Substitutions in a minibinder against a Pomacea canaliculata globin

Target globin, possibly one domain of the full protein: MVITRSWKCFYEKVCSFGVYEFLNLLTDLPEYEEAMRLIKLTSSYKFLSAMDFNAHFLSMLTIIEKCMARLEVDDLPLLEDILHKVGTDHIGRGVNPENFDLVIPPMVAGMKQMLEDKWTEKEDIAWTNFFTLMIHIMQEPAWSTSSIT

Starting minibinder, 84 residues: MSASAASLREFFALAEEVLRRRHGSADAPISYADYVEVAKAVLERDASPELKAAFKRIRDAYIRRLPEGGEFDSLEELEEVLRR

Structure prediction before any mutation:
Amino acid sequence: MVITRSWKCFYEKVCSFGVYEFLNLLTDLPEYEEAMRLIKLTSSYKFLSAMDFNAHFLSMLTIIEKCMARLEVDDLPLLEDILHKVGTDHIGRGVNPENFDLVIPPMVAGMKQMLEDKWTEKEDIAWTNFFTLMIHIMQEPAWSTSSIT
Amino acid sequence: MSASAASLREFFALAEEVLRRRHGSADAPISYADYVEVAKAVLERDASPELKAAFKRIRDAYIRRLPEGGEFDSLEELEEVLRR
Repeated sequence: MVITRSWKCFYEKVCSFGVYEFLNLLTDLPEYEEAMRLIKLTSSYKFLSAMDFNAHFLSMLTIIEKCMARLEVDDLPLLEDILHKVGTDHIGRGVNPENFDLVIPPMVAGMKQMLEDKWTEKEDIAWTNFFTLMIHIMQEPAWSTSSIT
Repeated sequence: MSASAASLREFFALAEEVLRRRHGSADAPISYADYVEVAKAVLERDASPELKAAFKRIRDAYIRRLPEGGEFDSLEELEEVLRR
């Protein structure tokens, strides 16, 4: 229950302090700075000029909540559908699927800092595996459309 | 189980190598990141529907283990997933 408990604790903190406090915390992290640098290097000017990074991270929290709800009831087909749509939407906007994982370090670091002493090595492992698996499901439509990979 | 036996043998052999390289022992727990590195390498050489179905069964088993950390304790547990 590591993921479920830490997500609930995190969600309650975000609701209590406001989402902008979490977003401000993220922007001070070296992991966030590196992720934004890499996104800017690998994305078109038109995509970057239309991007609202605050809205983007809010959408990520919504997607995580939807995935947690599907895991709770063991609805793997719907979890798969949600993540495949997220992946195909990003590919349609010109995001390279190999860059989907750029958000993992800042998200893990942000959650760790928000939860402070409630975050241990178990949370590090569990959330890293959670995001890695979610990102790989998002990549699956690209694997189907390429001849292999 | 109808997956290609040779490709699955290759998967488990490569998985042992990854575990030794990353964790110092082939008996170490297998994270999803360990599994996916090996699965991608094998799928580059054999993209049969049977092998893809076997790897989807393993992925689904990892999804169900996410609440408890998203790892298997050994490669034997992964073999057990494929025997069903």

The site was largely helical, with a hydrophobic patch formed by the globin's Leu71, Leu76, Phe130, Leu133 and Ile137, bordered by its acidic Asp74, Glu80 and Glu140. Binder helix 3 lay across this patch, while helix 2 met the target's His136 and the tail beginning around Trp143. The structures were all computed, and every effect on binding is a prediction drawn from them rather than a measurement. Each mutant was made from the best design so far and compared with it.

1. L43N+K56M changed two peripheral binder residues: Leu43 on helix 2 grazed the target's Ile148, and Lys56 on helix 3 grazed its Glu80. The pair was predicted to be neutral, and the starting design was retained. Asn43 found no lasting partner, Met56 brushed target Glu80 and Glu140, and helix 2 lost some packing. Added packing by binder Arg59 and Arg64 may have compensated.

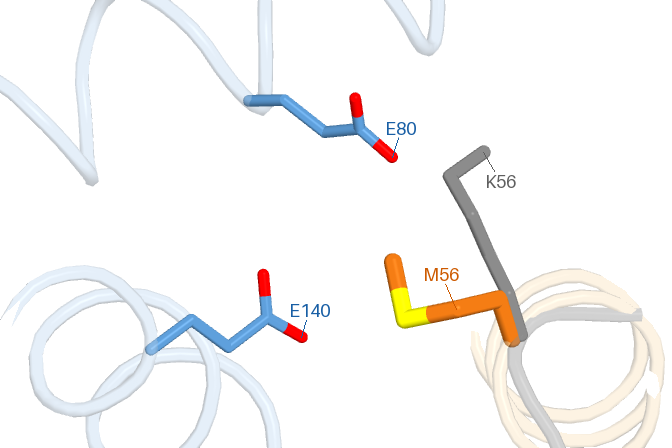
K56M near Glu80 and Glu140, with the old side chain gray, the new one orange and these target residues blue. In every panel, a dashed line is a polar contact in that particular model; a bond that most other predictions lack is treated as absent in the text.

2. K40R+V81I replaced Lys40, which rested on the target's Trp143 from helix 2, and Val81, outside the interface on helix 4. This mutant was predicted to improve binding and became the best design so far. Arg40 hydrogen-bonded to target His136 and Gln139, while Ile81 stayed clear of the globin. Guanidinium can bridge polar groups more readily than a lysine amine, a plausible explanation, although neither substitution was tried alone.

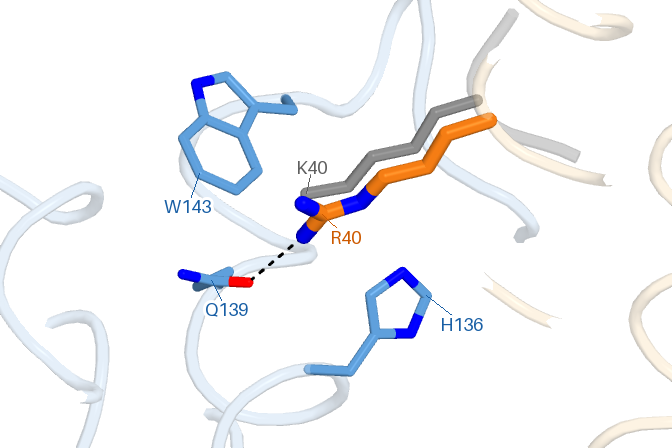
K40R with the target's His136, Gln139 and Trp143.

3. Y35F+Y62N altered Tyr35 on helix 2, which lay against target Ile148, and Tyr62 on helix 3, which skimmed target Leu133. By the model, the mutant was far less likely to bind, and it was dropped. It could not be placed reliably on the globin. Exchanging an aromatic ring for asparagine, a poor helix former, may have unsettled helix 3.

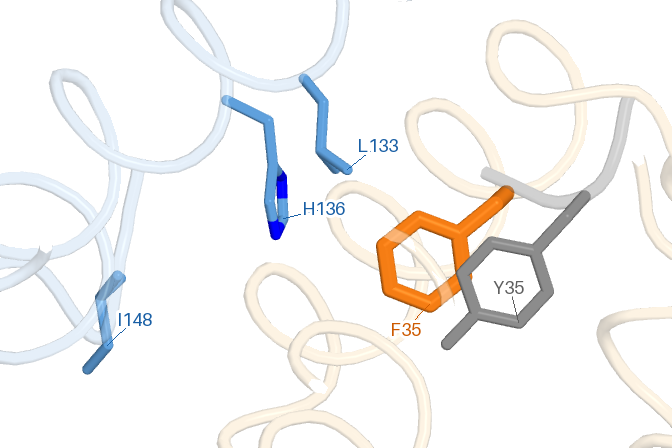
Y35F with target Leu133, His136 and Ile148.

4. A47V+E71P fell in binder loops, where Ala47 lightly touched target Thr145 and Glu71 leaned on target Ile125. The substitutions were predicted to impair binding and were not kept. Neither new residue held a contact, binder Gly69 lost its hydrogen bond to target Asn129, and helix 3 lost packing against target Leu71 and Ile137. Proline's constrained backbone may have reshaped the loop following that helix.

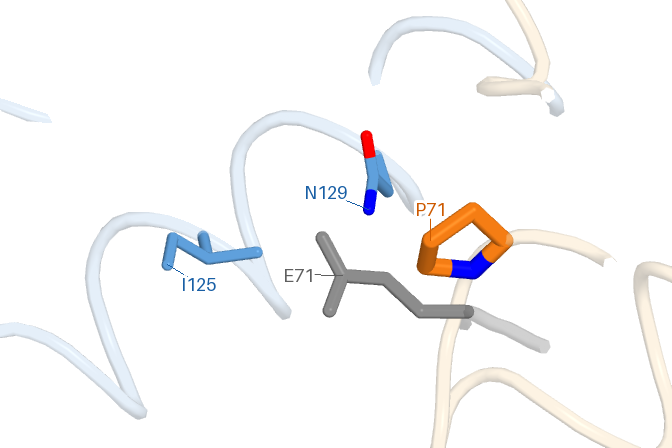
E71P beside the target's Ile125 and Asn129.

5. Y35F+F55M took the hydroxyl from Tyr35, a neighbor of target Ile148, and replaced helix 3's Phe55, which only just reached the same residue. The combination was predicted to be harmless but offered no gain, so it was set aside. Phe35 had no persistent contact, and Met55 remained marginal. This tolerance pointed to Y62N as the likelier problem in mutant 3.

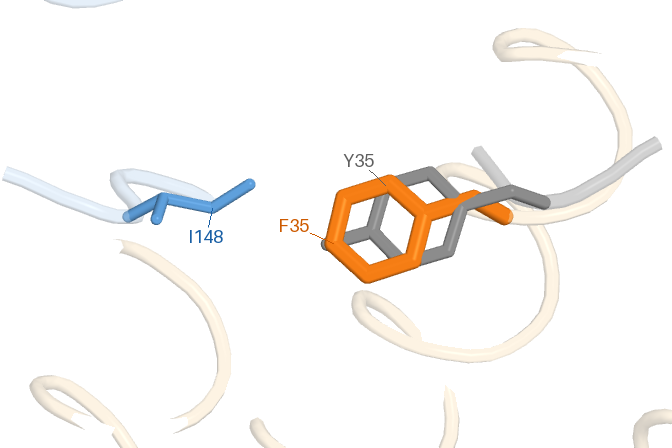
Y35F beside target Ile148.

6. In R64H+G69A, the original Arg64 on helix 3 formed a salt bridge with target Asp74 and lay on target Leu76, while Gly69 in the following loop hydrogen-bonded through its backbone to target Asn129. The result was a much poorer predicted binder and was discarded. No dependable complex emerged. Histidine, shorter and mostly uncharged, probably could not sustain the salt bridge, and alanine may have strained the loop.

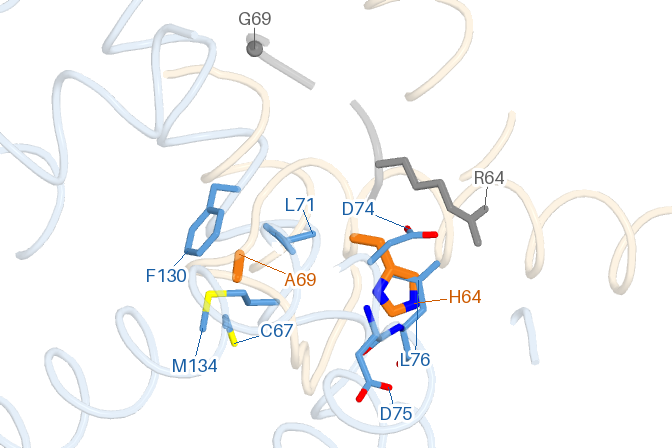
R64H+G69A laid onto the earlier design's pose, near target Leu71, Asp74, Leu76 and Phe130.

7. K56Y+R59L exchanged two basic residues on helix 3. Both formed salt bridges with the globin's Glu80 at this stage, and Arg59 also paired with its Glu140 and touched its Leu133 and Ile137. Predicted to be strongly deleterious, the mutant was rejected. Its binding mode was unresolved, but removing both positive charges plausibly left the glutamates without partners.

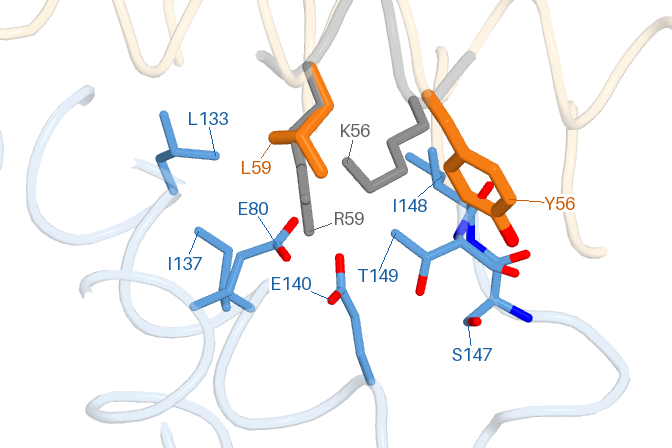
K56Y+R59L superimposed on the earlier pose, with target Glu80, Leu133, Ile137 and Glu140.

8. D60G+G69A paired the loop substitution at Gly69, the partner of target Asn129, with a change at Asp60, which rested on target Leu76 close to the like-charged Glu80. This was predicted to impair binding severely and went no further. Gly60 scarcely reached Leu76, and although Ala69 kept the backbone hydrogen bond, contacts with target Ile125, Ile137 and Gln139 disappeared. Any relief of repulsion was apparently outweighed, perhaps by glycine loosening helix 3 or alanine restricting the loop.

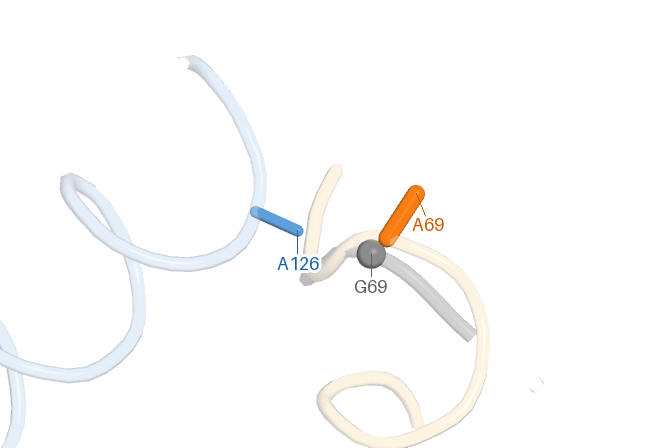
G69A near target Ala126.

9. R64L+L66V changed Arg64, the partner of target Asp74 and Leu76, and Leu66, which nestled among target Leu71, Phe130 and Leu133 near the end of helix 3. The pair was predicted to be very harmful and was not retained. Leu64 still met Leu76 but could form no salt bridge, and Val66 reached only Phe130. Hydrogen bonds to target Val2 and Gln139 also went. Both the missing charge and valine's shorter reach could have contributed.

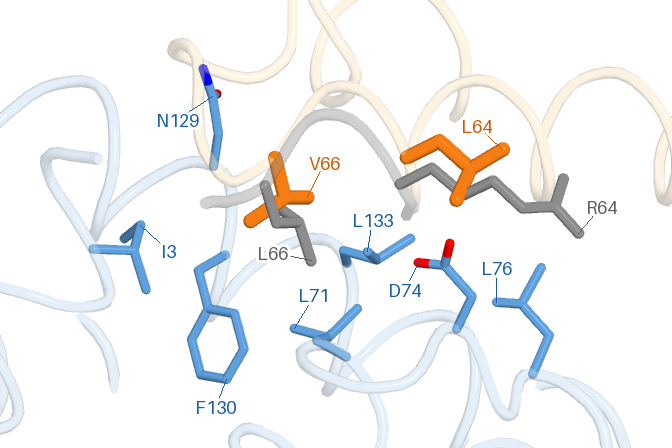
R64L+L66V among target Leu71, Asp74, Leu76, Phe130 and Leu133.

10. L66Y+G70S again replaced Leu66 in the hydrophobic patch, along with Gly70, whose loop backbone hydrogen-bonded to target Asn129. The model made this mutant much less likely to bind, and it was abandoned. No trustworthy arrangement was available to inspect. Tyrosine may have been too bulky or polar for leucine's place, or serine may have disfavored the loop conformation.

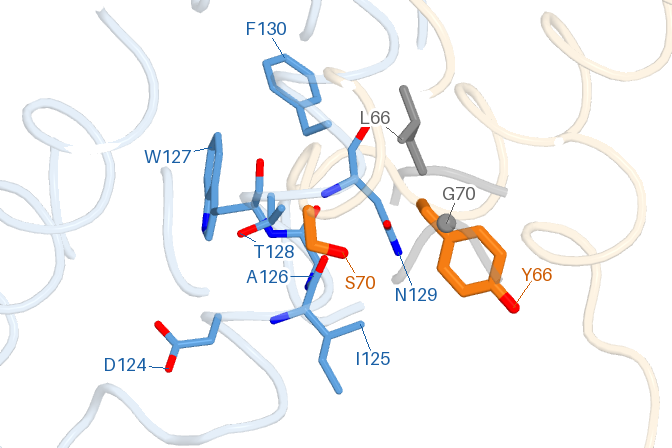
L66Y+G70S overlaid on the earlier pose, beside target Ile125, Ala126, Asn129 and Phe130.

11. R64K+E71D conserved the charges of Arg64, which engaged target Asp74 and Leu76, and Glu71, which lay against target Ile125. Binding was predicted to be greatly impaired, so neither substitution was carried forward. The model settled on no convincing complex. Charge alone seemed insufficient at one or both positions, since lysine lacks arginine's flat guanidinium and aspartate offers less packing surface than glutamate.

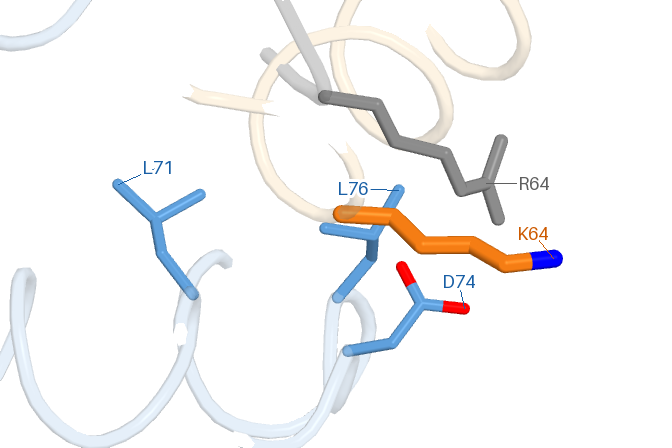
R64K placed on the earlier pose, with target Leu71, Asp74 and Leu76.

12. Y35F+V38A trimmed two helix 2 side chains: Tyr35, against target Ile148, and Val38, which had no regular target contact. This was a far better predicted binder and became the best design so far, retaining K40R+V81I. Phe35 stayed on Ile148 and binder Pro67 gained packing on target Leu71, though a contact with target Thr132 was lost, as were the hydrogen bonds from Arg40 to target Gln139 and Gly70 to target Asn129. These contacts did not explain so large a gain. Because Y35F had brought no benefit in other pairings, V38A or the combination may have adjusted the binder's internal packing.

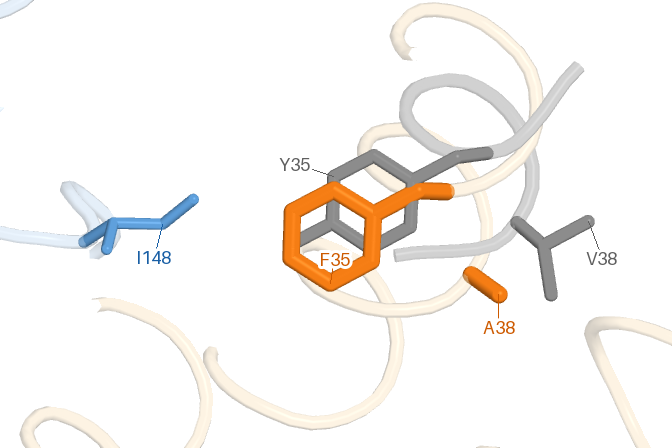
Y35F+V38A with target Ile148.

13. F35H+G69A changed the new Phe35, on target Ile148, and Gly69, still bonded to target Asn129. It was predicted to be highly deleterious and was dropped. His35 lost hold of the target, as did binder Leu43 at Ile148 and Lys56 at target Thr149. Ala69 preserved its hydrogen bond, and binder Ile63 gained target Leu79. A polar imidazole probably suited Ile148 poorly, but every mutant containing G69A had fared badly, so the cause remained ambiguous.

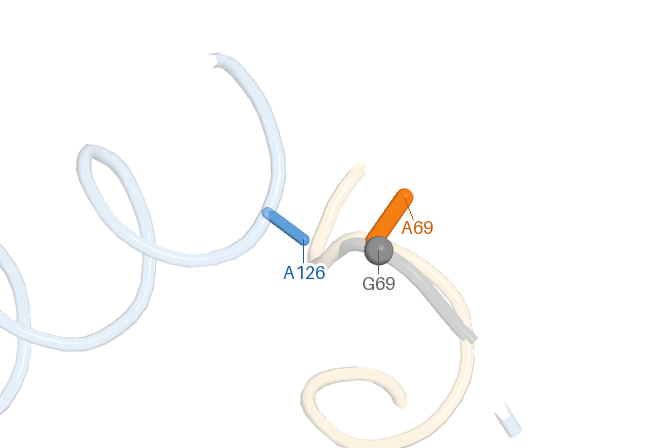
G69A with the globin's Ala126.

14. L43I+F55M concerned two binder residues now settled against the target's tail, Leu43 on Ser146 and Ile148, and Phe55 on Ile148. The mutant was a far poorer predicted binder and was not adopted. Neither replacement maintained a target contact, and binder Pro67 left target Leu71. Isoleucine's branching near the backbone may have spoiled the fit. F55M had been tolerated in mutant 5, but the ring was less engaged then and could have mattered more here.

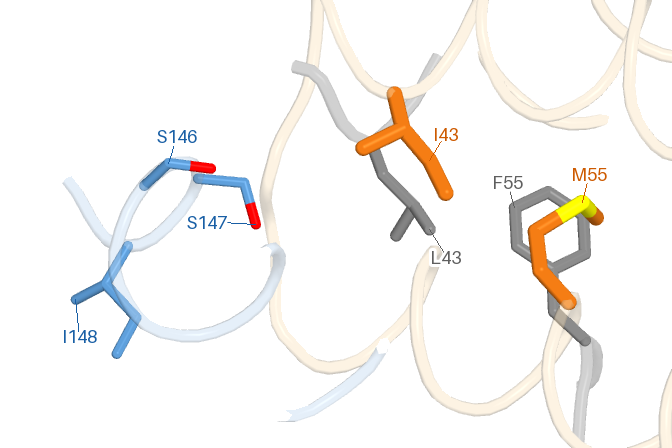
L43I+F55M alongside target Ser146, Ser147 and Ile148.

15. A33G+Y62G put glycines in helices 2 and 3, where Ala33 brushed target Thr132 and His136 and Tyr62 brushed target Leu133. The substitutions were predicted to be very harmful and were discarded. The binder shifted, with Tyr32 leaving target His136, and Phe35 and Leu43 leaving target Ile148. Since the replaced residues had touched the globin so lightly, weakened helices or lost internal packing seemed the likelier cause.

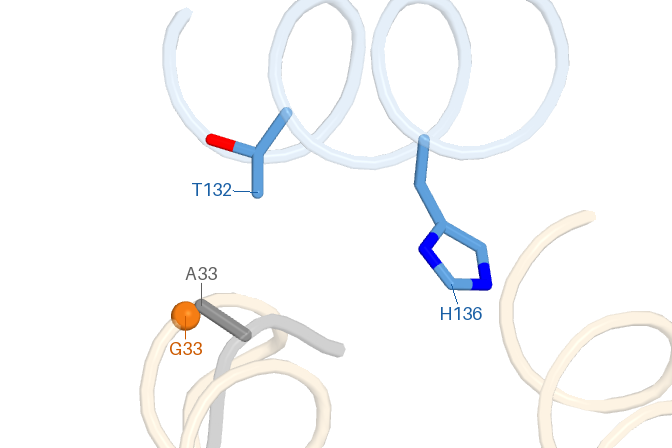
A33G near target Thr132 and His136.

16. E44L+R59K replaced Glu44 on helix 2, in glancing contact with target Ser146, and Arg59, which bridged target Glu80 and Glu140 and lay on Ile137. Binding was predicted to be essentially unchanged, and the best design so far stood. Leu44 made no stable contact, while Lys59 kept both salt bridges and packed against target Ile137 and Ile148. A long, positively charged side chain apparently sufficed here.

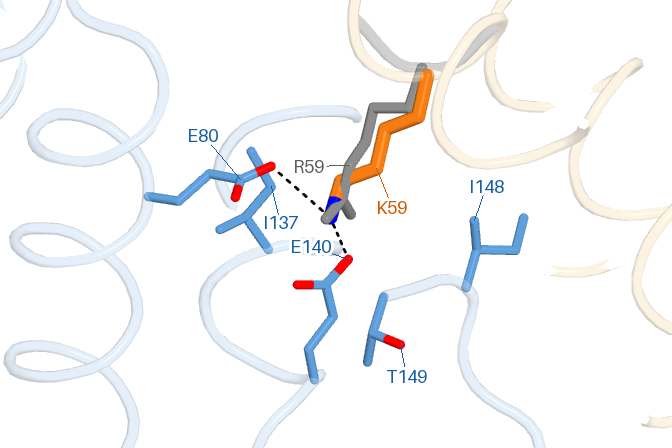
R59K among target Glu80, Ile137, Glu140 and Ile148.

17. K52L+Y62V altered helix 3 at Lys52, which hydrogen-bonded to the backbone of target Ser147, and Tyr62, at the edge of target Leu133. By the model, the mutant was much less likely to bind, and it was rejected. Its position on the globin was uncertain. Leucine's side chain cannot donate that hydrogen bond, and all the mutants that shrank Tyr62 had done poorly, suggesting a structural role for the ring.

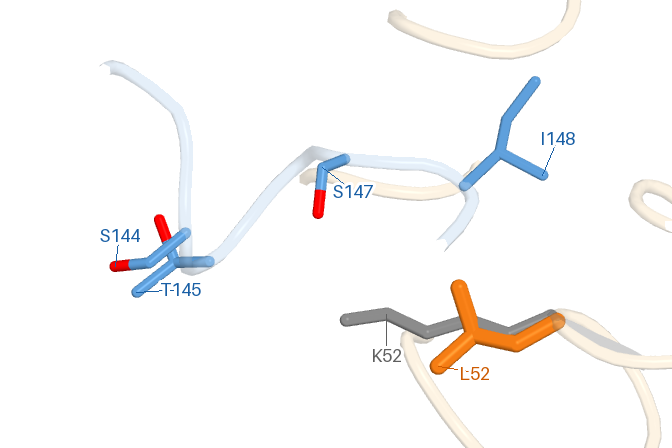
K52L laid onto the earlier pose, by target Ser144, Thr145, Ser147 and Ile148.

The best design overall was mutant 12, carrying Y35F+V38A+K40R+V81I. It was a far better predicted binder than the starting design, with a confidently modeled interface.

Final sequence: MSASAASLREFFALAEEVLRRRHGSADAPISYADFVEAARAVLERDASPELKAAFKRIRDAYIRRLPEGGEFDSLEELEEILRR

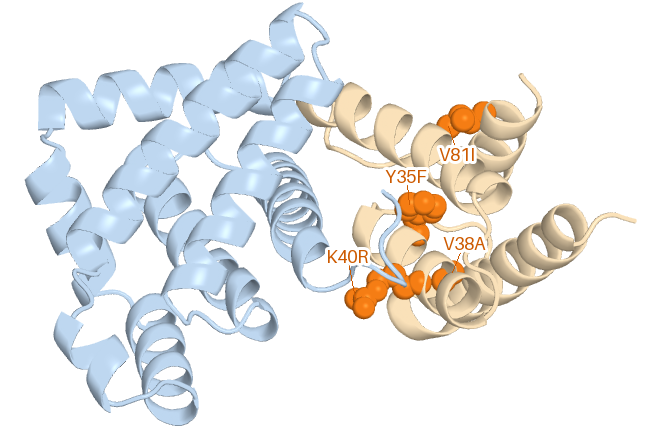
The final complex, with the target pale blue, the binder pale orange and side chains that differ from the start as orange spheres.

The predictions favored a binder that covered the globin's hydrophobic patch with Ile63, Leu66 and Tyr32 and met its acidic rim with long basic side chains at 56, 59 and 64. Lysine served at 59, whereas arginine remained the safer choice at 64. Binder Phe35, Leu43 and Phe55 supplied nonpolar surfaces around target Ile148, with Arg40 and Lys52 also holding the tail and a small alanine at 38 away from the target. At the end of helix 3, the backbones of binder Pro67 and Gly69 bonded to target Val2 and Asn129.

The model disfavored removing the positive charges facing the acidic rim, resizing Leu66, shrinking Tyr62, putting glycine into helices, disturbing the cluster around target Ile148, and altering the binder loop from Gly69 to Glu71. Because the substitutions all came in pairs, each of these single-position preferences remained an inference.